# A minibinder against bacterial glutathione S-transferase GST-6.0

Target, GST-6.0: MTSSTKTKSDVTLWGAGTARTLRPIWVAEELGLDYTLNAIGPRTGETQTDAFTALTRKQKIPFMQAGAVSLSESLAICRYLQQAFTDGGLAVSHMPHDRAKEDEWCCYIYGELDETSLYVMRRHYDLTDIYGDAPEAVTVCRAYLQRQFAVIDAHLAVRETLLDIGFGLADIMLVSCLDWAVFYGEELPKNIQAYKKRHAARPAFKKAMQINYANLPEVLDGTA

Starting binder: SLLSLLIRYVPGLDEDDLEKLAEVADDNGYAEAVQFVHKHFPDKKDKRRLISIAMQWHYQFGND

Predicted structure:
Amino acid sequence: MTSSTKTKSDVTLWGAGTARTLRPIWVAEELGLDYTLNAIGPRTGETQTDAFTALTRKQKIPFMQAGAVSLSESLAICRYLQQAFTDGGLAVSHMPHDRAKEDEWCCYIYGELDETSLYVMRRHYDLTDIYGDAPEAVTVCRAYLQRQFAVIDAHLAVRETLLDIGFGLADIMLVSCLDWAVFYGEELPKNIQAYKKRHAARPAFKKAMQINYANLPEVLDGTA
Amino acid sequence: SLLSLLIRYVPGLDEDDLEKLAEVADDNGYAEAVQFVHKHFPDKKDKRRLISIAMQWHYQFGND
């Protein structure tokens, strides 16, 4: 019974309801951790309370505490969990070459998909009532995102995971961006489609999606 | 059912269109449902709500 065997931890996570908050929740589920989740939302006022601001001046989710360690930034949190709980189901390597290739993929995905493309689309396509219209920027972001998908699709033509060490941090980052892109109506090339379908079938992914989006539609609308 | 959630949370849309969306989601899965929404519902707020409900339904109830 894998669901009854959890790794004890002092991990507390804050944040649910976004593609970025999905990442640490999904990692924690892949690792089978016994963690605490404070499922605060991004536009509920909860990130602006005195209590949360005392934890992080950035006032952003996700955020993590584990013992004396406090971290913001979804990628940093996920890397900490990957390296702190190496007995879990998430691939990790201590070899410099493997770490360098993982860093290369994570920086690429975060910089070129998450920030440069999807987050601009979040502000100026999805949440125009808050951030205003920027249709030309959105058009460029969609085109740029599709160009990166073509590069990634070619890489995945003969690979099930981004790295040879197996399903790991880079895949967490990519799949969360792919879900985000699909939410915005982006089409995925064929190898990426197969890749996403494969990893979306993982029990930990399904559980993380359920947990991360438990408060829909209220969380997504910010009207709860 | 997915249809009942759609009617409950996105009132004022054509129920025939919502029935078609629910059928696509049940027959073809979440990804096809998302494409159907983007093709057939022009308002961004409606799209966001419809897709969010389909996503929640898919992952809470295991639509295979």
């Amino acid at each position: 019974m894998t669901s009854s065997t959890k790794t004890k931890s002092d991990v507390t996570l804050w944040g649910a309801g976004t593609a970025r908050t999905l990442r640490p929740i999904w990692v924690a589920e892949e690792l089978g951790l016994d963690y605490t989740l404070n499922a605060i939302g991004p536009r509920t006022g909860e990130t602006q309370t005195d209590a949360f601001t005392a934890l992080t001046r950035k006032q952003k989710i996700p955020f993590m505490q584990a013992g004396a360690v406090s971290l913001s930034e979804s990628l940093a949190i996920c890397r900490y969990l990957q390296q702190a709980f190496t007995d879990g189901g998430l691939a990790v390597s201590h070899m410099p070459h493997d770490r360098a290739k993982e860093d290369e993929w994570c920086c690429y995905i975060y910089g070129e998909l998450d920030e440069t493309s999807l987050y601009v689309m979040r502000r100026h396509y999805d949440l125009t009532d808050i951030y205003g219209d920027a249709p030309e920027a959105v058009t460029v972001c969609r085109a740029y995102l599709q160009r990166q998908f073509a590069v990634i699709d070619a890489h995945l033509a003969v690979r099930e995971t981004l790295l040879d060490i197996g399903f790991g941090l880079a895949d967490i980052m990519l799949v969360s961006c792919l879900d985000w892109a699909v939410f915005y109506g982006e089409e995925l090339p064929k190898n990426i489609q197969a890749y996403k379908k494969r990893h979306a079938a993982r029990p930990a992914f399904k559980k993380a999606m359920q947990i991360n989006y438990a408060n829909l539609p209220e969380v997504l609308d910010g009207t709860a | 059912s997915l249809l009942s959630l759609l009617i409950r949370y996105v009132p004022g849309l054509d129920e025939d269109d919502l029935e078609k969306l629910a059928e696509v989601a049940d027959d073809n899965g979440y990804a096809e449902a998302v494409q159907f929404v983007h093709k057939h519902f022009p308002d961004k707020k409606d799209k966001r709500r419809l897709i969010s409900i389909a996503m929640q339904w898919h992952y809470q109830f295991g639509n295979d």

The site is mostly helical and spans three stretches of the target: Y125 to D129, V182 to G185, and F205 to D221. The binder's helix 4 runs across all three, with K44, K45 and R48 at the acidic first stretch, I51 on F183, and M55, Q56 and Y59 along the last stretch. Helix 3 adds V34 and H38 around V182 to G185.

Throughout, residues numbered up to 64 belong to the binder and those above 100 to the target. All structures and binding effects here are computed, not measured.

## Helices 3 and 4 across the site

Step 1 applies K44R/K47R/R49N to the starting design. K44 rests on the target's Y125 and hydrogen bonds to its backbone, K47 only grazes Y125, and R49 has no lasting partner. With these substitutions in place, the binder is predicted to outbind the starting design.

R44 hydrogen bonds to T128 and the backbone of Y125 and D126, R47 bonds to Y125, and N49 stays free. Arginine's broad, donor-rich tip probably suits this polar patch, though the step cannot apportion credit. All three substitutions are carried forward.

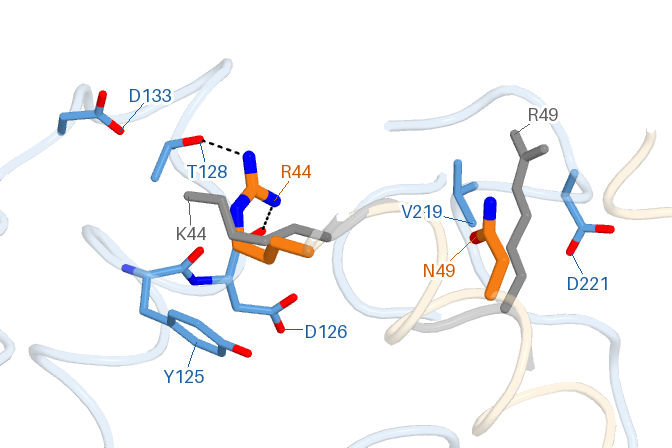
K44R and R49N, with old side chains in gray, new ones in orange, and target residues including Y125, D126 and T128 in blue. These views use one predicted model apiece and draw its polar contacts as dashes; the text follows the consensus of the predictions, so the two can differ.

Step 2 is V34I/Q60T/D64N. V34 lies against the target's V182, Q60 touches Q210 and bonds to its backbone, and D64 forms a salt bridge with K206. The predicted effect on binding is a probable impairment.

I34 still meets V182, but T60 and N64 both let go of the target. Losing these polar links near the binder's C terminus is the likely cost, and the variant is dropped.

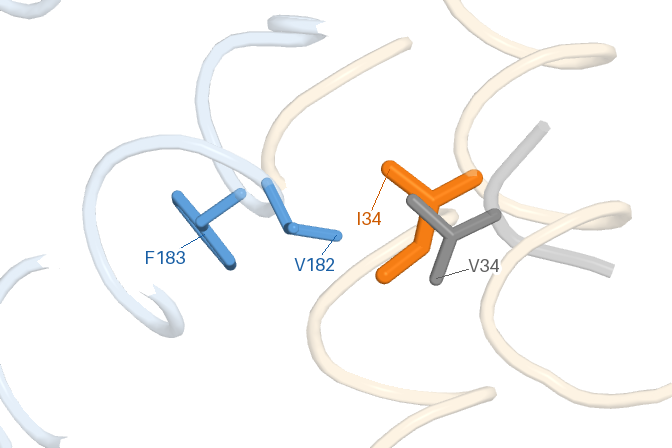
V34I beside the target's V182 and F183.

Step 3 is H38R/R48L/I51V. H38 hydrogen bonds to the target backbone at F183 and G185, R48 pairs with D126 and leans on F183, and I51 also contacts F183. Of the two, this variant and the best design so far, the latter is predicted to bind far better.

The variant cannot be placed reliably on the target, so its contacts are unknown. Leucine cannot keep the salt bridge to D126, which may be part of the damage.

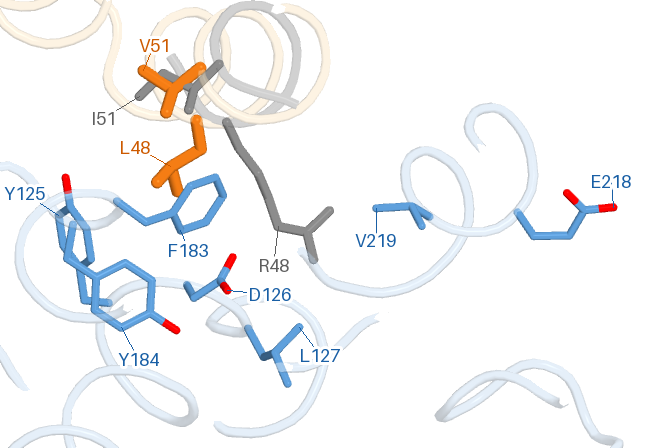
R48L and I51V with target residues including D126, F183 and Y184.

Step 4 is H38A/R44Y/Q56L. Each original side chain bonds to target backbone: H38 at F183 and G185, R44 at Y125 and D126, and Q56 at Y213. If the binder takes these substitutions, its complex is expected to form far less readily.

No dependable binding arrangement emerges. Removing hydrogen bonds from all three stretches at once plausibly leaves too little to orient the binder.

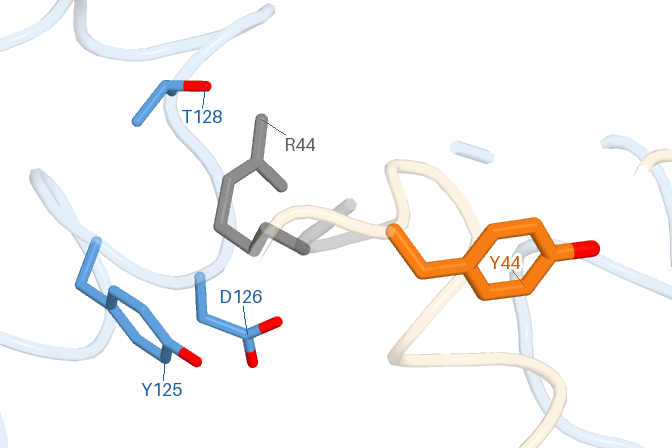
R44Y, laid onto the earlier design's pose, near the target's Y125, D126 and T128.

Step 5 is R44M/N49W/Q60H. R44 bonds to the target's Y125, D126 and T128, N49 has no stable contact, and Q60 holds Q210. In the model, the variant appears to underperform the best design so far.

M44 still lies against Y125 and D126 but loses the hydrogen bonds, W49 finds no partner, and H60 only brushes Q210. New bonds from H38 to Y125 and from the Y59 backbone to Q210 apparently do not compensate.

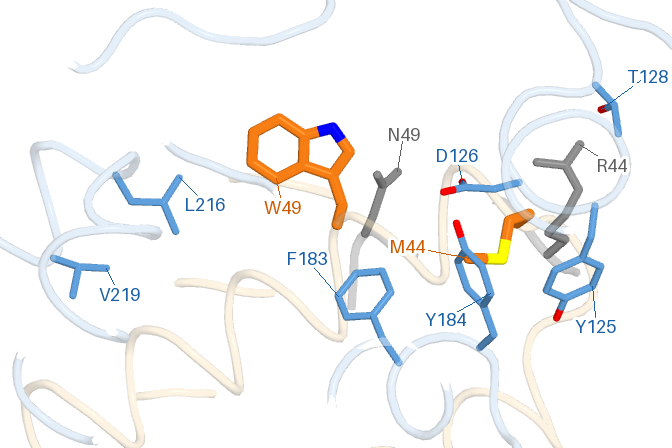
R44M and N49W with target residues including Y125, D126, T128 and L216.

Step 6 is R48H/M55Q/Y59W. R48 engages the target's D126 and F183, M55 sits against M209 and Y213, and Y59 covers K206, M209 and Q210. The prediction is a large impairment.

The modelled complex is too uncertain to show new contacts. A shorter, mostly neutral residue at 48, a polar one on the hydrophobic surface at 55, and a bulkier ring at 59 could each contribute.

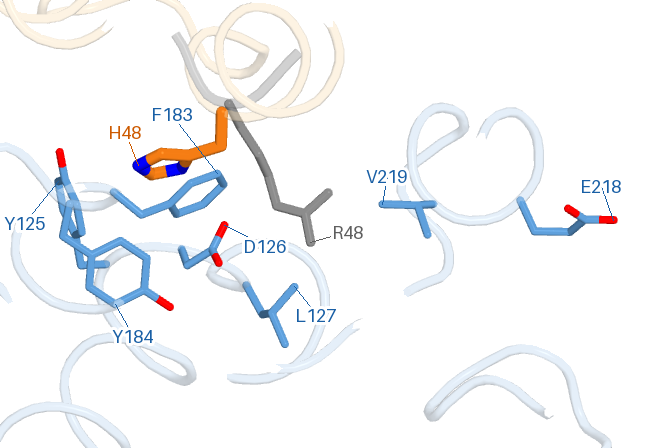
R48H among target residues including D126, L127 and F183.

Step 7 is H38Y/R44Q/I53F. H38 bonds to the target backbone at F183 and G185, R44 grips the Y125 stretch, and I53 touches L220. Between this variant and the best design so far, the better predicted binder is the existing design.

Y38 bonds instead to Y125 and the Y184 backbone, and F53 reaches P217 as well as L220, but Q44 merely rests on Y125. The lost arginine bonds, along with the bond from Q56 to Y213, may outweigh the added packing.

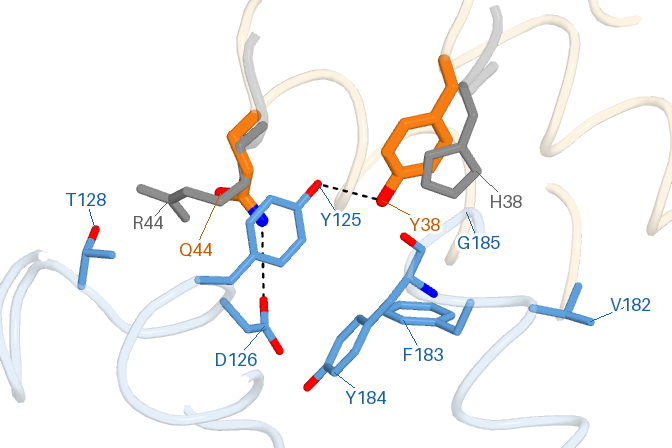
H38Y and R44Q with target residues including Y125, D126, Y184 and G185.

## The ends of helix 4, at target Q210 and Y125

Step 8 makes Q60F alone, still on the step 1 design. Q60 lies against the target's Q210 and hydrogen bonds to its backbone. After this substitution, the complex is predicted to form much less readily.

F60 contacts Q210 and A214, but its ring cannot supply the hydrogen bond. Threonine and histidine also lose that bond in steps 2 and 5, which suggests that the reach of glutamine's amide matters more here than added surface.

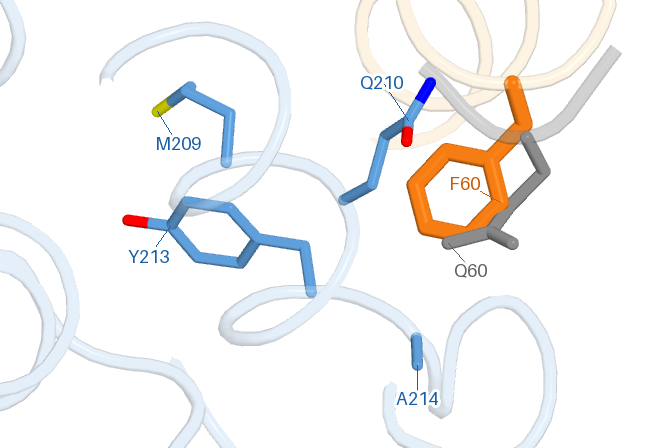
Q60F beside the target's M209, Q210, Y213 and A214.

Step 9 is R47H, at a residue that hydrogen bonds to the target's Y125. With histidine in place, the binder is expected to fall short of the best design so far.

H47 hardly reaches Y125, and R48 loses its packing against D126 and F183, although H38 gains a bond to Y125. Histidine is probably too short to do the arginine's job.

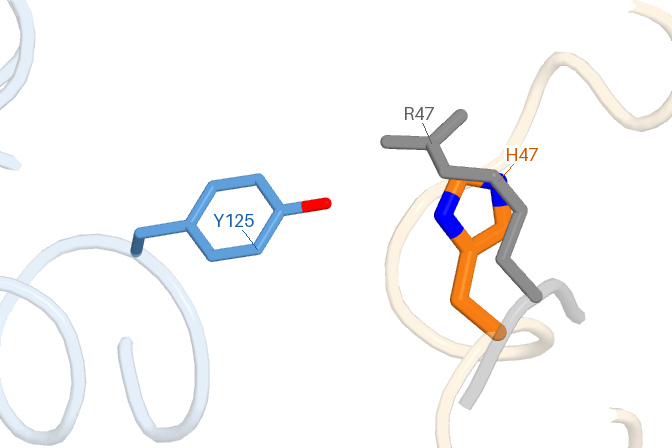
R47H beside the target's Y125.

Step 10 is R44L. R44 lies along the target's Y125 and D126, bonding to their backbone and to T128. The computed effect on binding is a severe impairment.

The variant has no trustworthy bound position. Because the substitution stands alone, it shows how much the prediction depends on R44. Tyrosine, methionine and glutamine here also belong to losing variants, consistent with a need for a long, positive hydrogen bond donor.

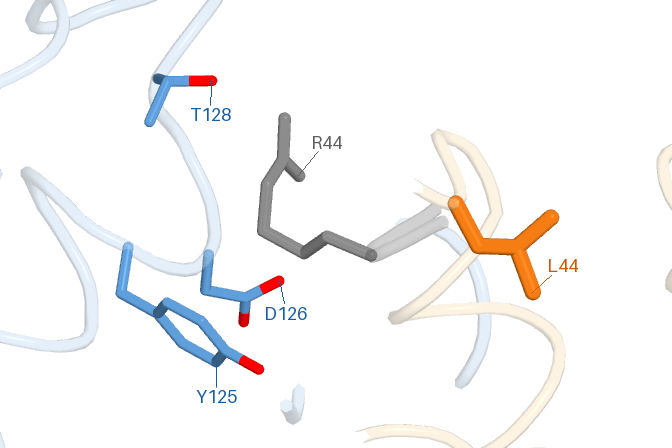
R44L with the target's Y125, D126 and T128.

Step 11 is V34I/R48K/Q60R. V34 touches the target's V182, R48 meets D126 and F183, and Q60 bonds to Q210. Of the two designs, the best so far is predicted to be the stronger binder by a wide margin.

No reliable complex is available to explain why. Keeping a positive charge at 48 does not protect this combination, but the loss could equally come from replacing Q60.

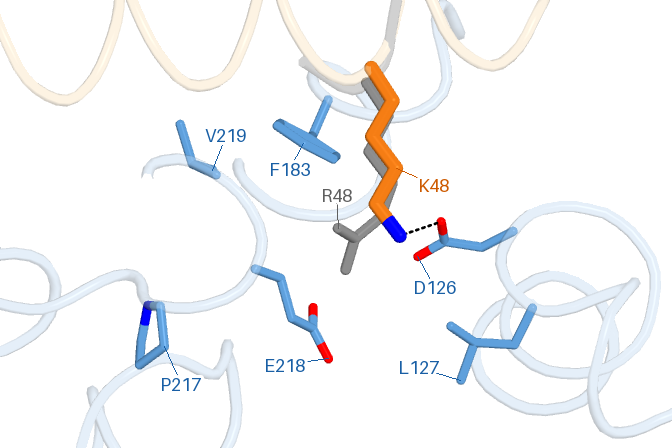
R48K with target residues including D126, L127 and F183.

## The target surface around L216 and L220

Step 12 is Y9W, in the binder's helix 1, where Y9 rests on the target's L216 and L220. With this substitution, the complex is expected to form about as readily as before.

W9 keeps L220 and gives up L216, so this position seems to accept either aromatic ring. Y9 is retained.

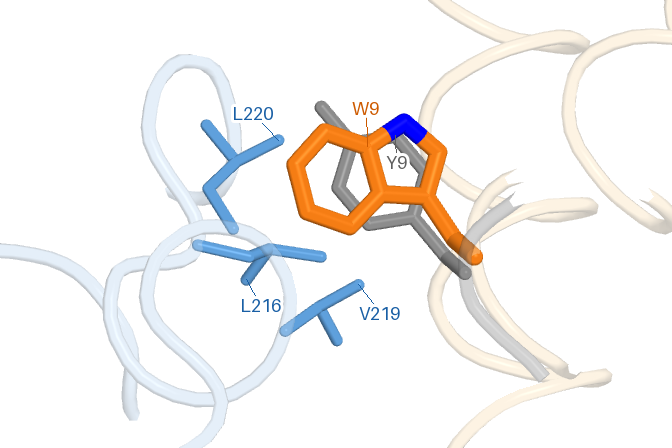
Y9W near the target's L216, V219 and L220.

Step 13 is Q56Y, in helix 4. Q56 hydrogen bonds to the target backbone at Y213 and touches L216. With Q56Y in place, the binder is predicted to outbind the best design so far by a large margin.

Y56 gives up the hydrogen bond and spreads over A214, L216 and P217. Elsewhere, Y9 gains a bond to D221, S52 meets L216, and R48 no longer sits close to the like-charged R122. A broad ring probably covers this nonpolar patch better than an amide does. Leucine at 56 appears only alongside other substitutions in step 4, so its own effect is unknown. Q56Y is carried forward.

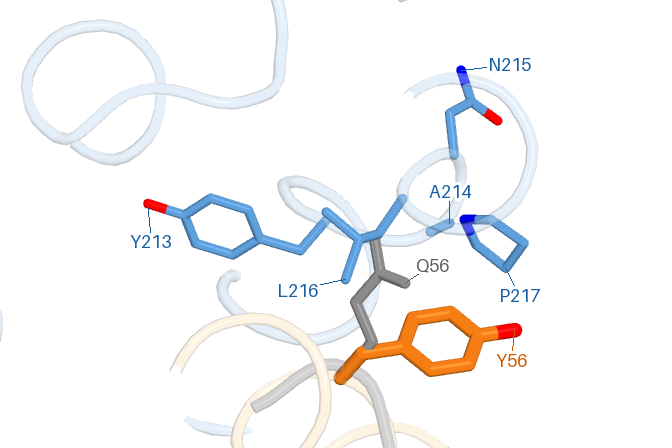
Q56Y with the target's Y213, A214, N215, L216 and P217.

## Around target F183 and Q210

Step 14 applies L21I/Q35K/Q60F to the design carrying Y56. L21 in helix 2 and Q35 in helix 3 make no consistent target contact, while Q60 bonds to the Q210 backbone. The modelled result is a probable impairment.

I21 remains unengaged, K35 gains a salt bridge to E187, and F60 touches Q210, Y213 and A214. However, the hydrogen bond at 60 is gone, as is the salt bridge from K45 to D129. Step 8 makes Q60F the leading suspect.

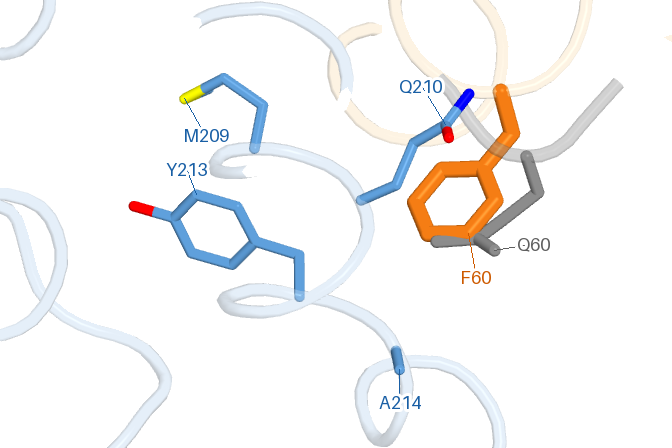
Q60F with the target's M209, Q210, Y213 and A214.

Step 15 is I51V/S52T/Q60F. I51 contacts the target's F183, S52 contacts L216, and Q60 holds Q210. Between the variant and the best design so far, the prediction favors the latter.

V51 stays on F183, T52 adds L220, and F60 again lies over Q210, Y213 and A214. The wider nonpolar contact apparently fails to repay the lost hydrogen bond, the smaller residue at 51, or both.

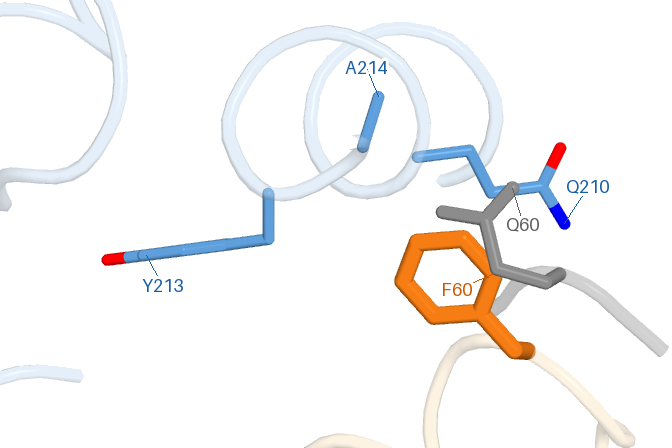
Q60F near the target's Q210, Y213 and A214.

Step 16 isolates I51V, at the residue lying against the target's F183. If the binder takes this substitution, its complex is predicted to form less readily.

V51 still touches F183, so the contacts alone do not explain the loss. Valine is one carbon smaller and may fit less snugly against the ring. I51 stays.

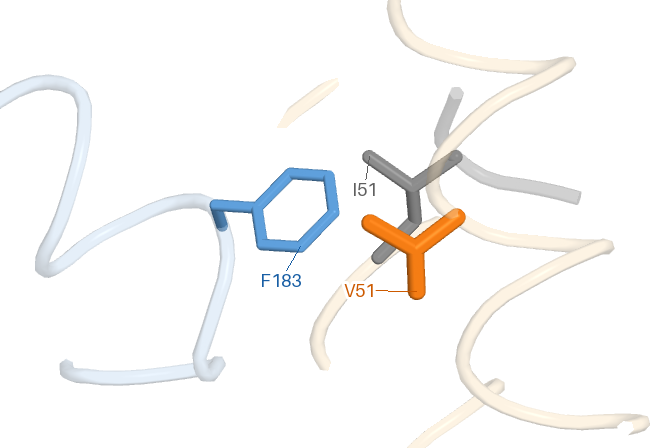
I51V beside the target's F183.

## The whole interface

The best design overall comes from step 13. It carries K44R/K47R/R49N/Q56Y and is predicted to bind far better than the starting design, with a confidently modelled interface.

Final binder: SLLSLLIRYVPGLDEDDLEKLAEVADDNGYAEAVQFVHKHFPDRKDRRNLISIAMYWHYQFGND

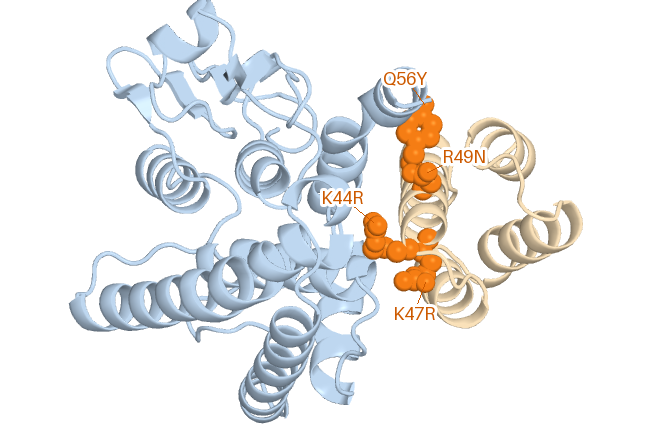
The final complex, with the target in pale blue, the binder in pale orange, and side chains that differ from the start as orange spheres.

The predictions favor a helix 4 whose chemistry changes along its length. Facing the target's Y125 to D129, they favor long, positive hydrogen bond donors: R44 above all, and R47, each supported by a single substitution. K45 and R48 add salt bridges to D129 and D126.

In the middle, they favor substantial nonpolar surfaces, with isoleucine at 51 on F183 and tyrosine at 56 over A214, L216 and P217. At the far end, they favor glutamine at 60, bonded to the Q210 backbone. H38, R48, M55, Y59 and D64 also look worth keeping, though each is replaced only in combination.

The changes to avoid, by these predictions, are shorter or uncharged residues at 44 and 47, a smaller residue at 51, and phenylalanine at 60. Trading a glutamine's hydrogen bond for aromatic packing is favored at 56 and disfavored one helical turn away at 60, so the choice depends on the patch of target that each side chain faces.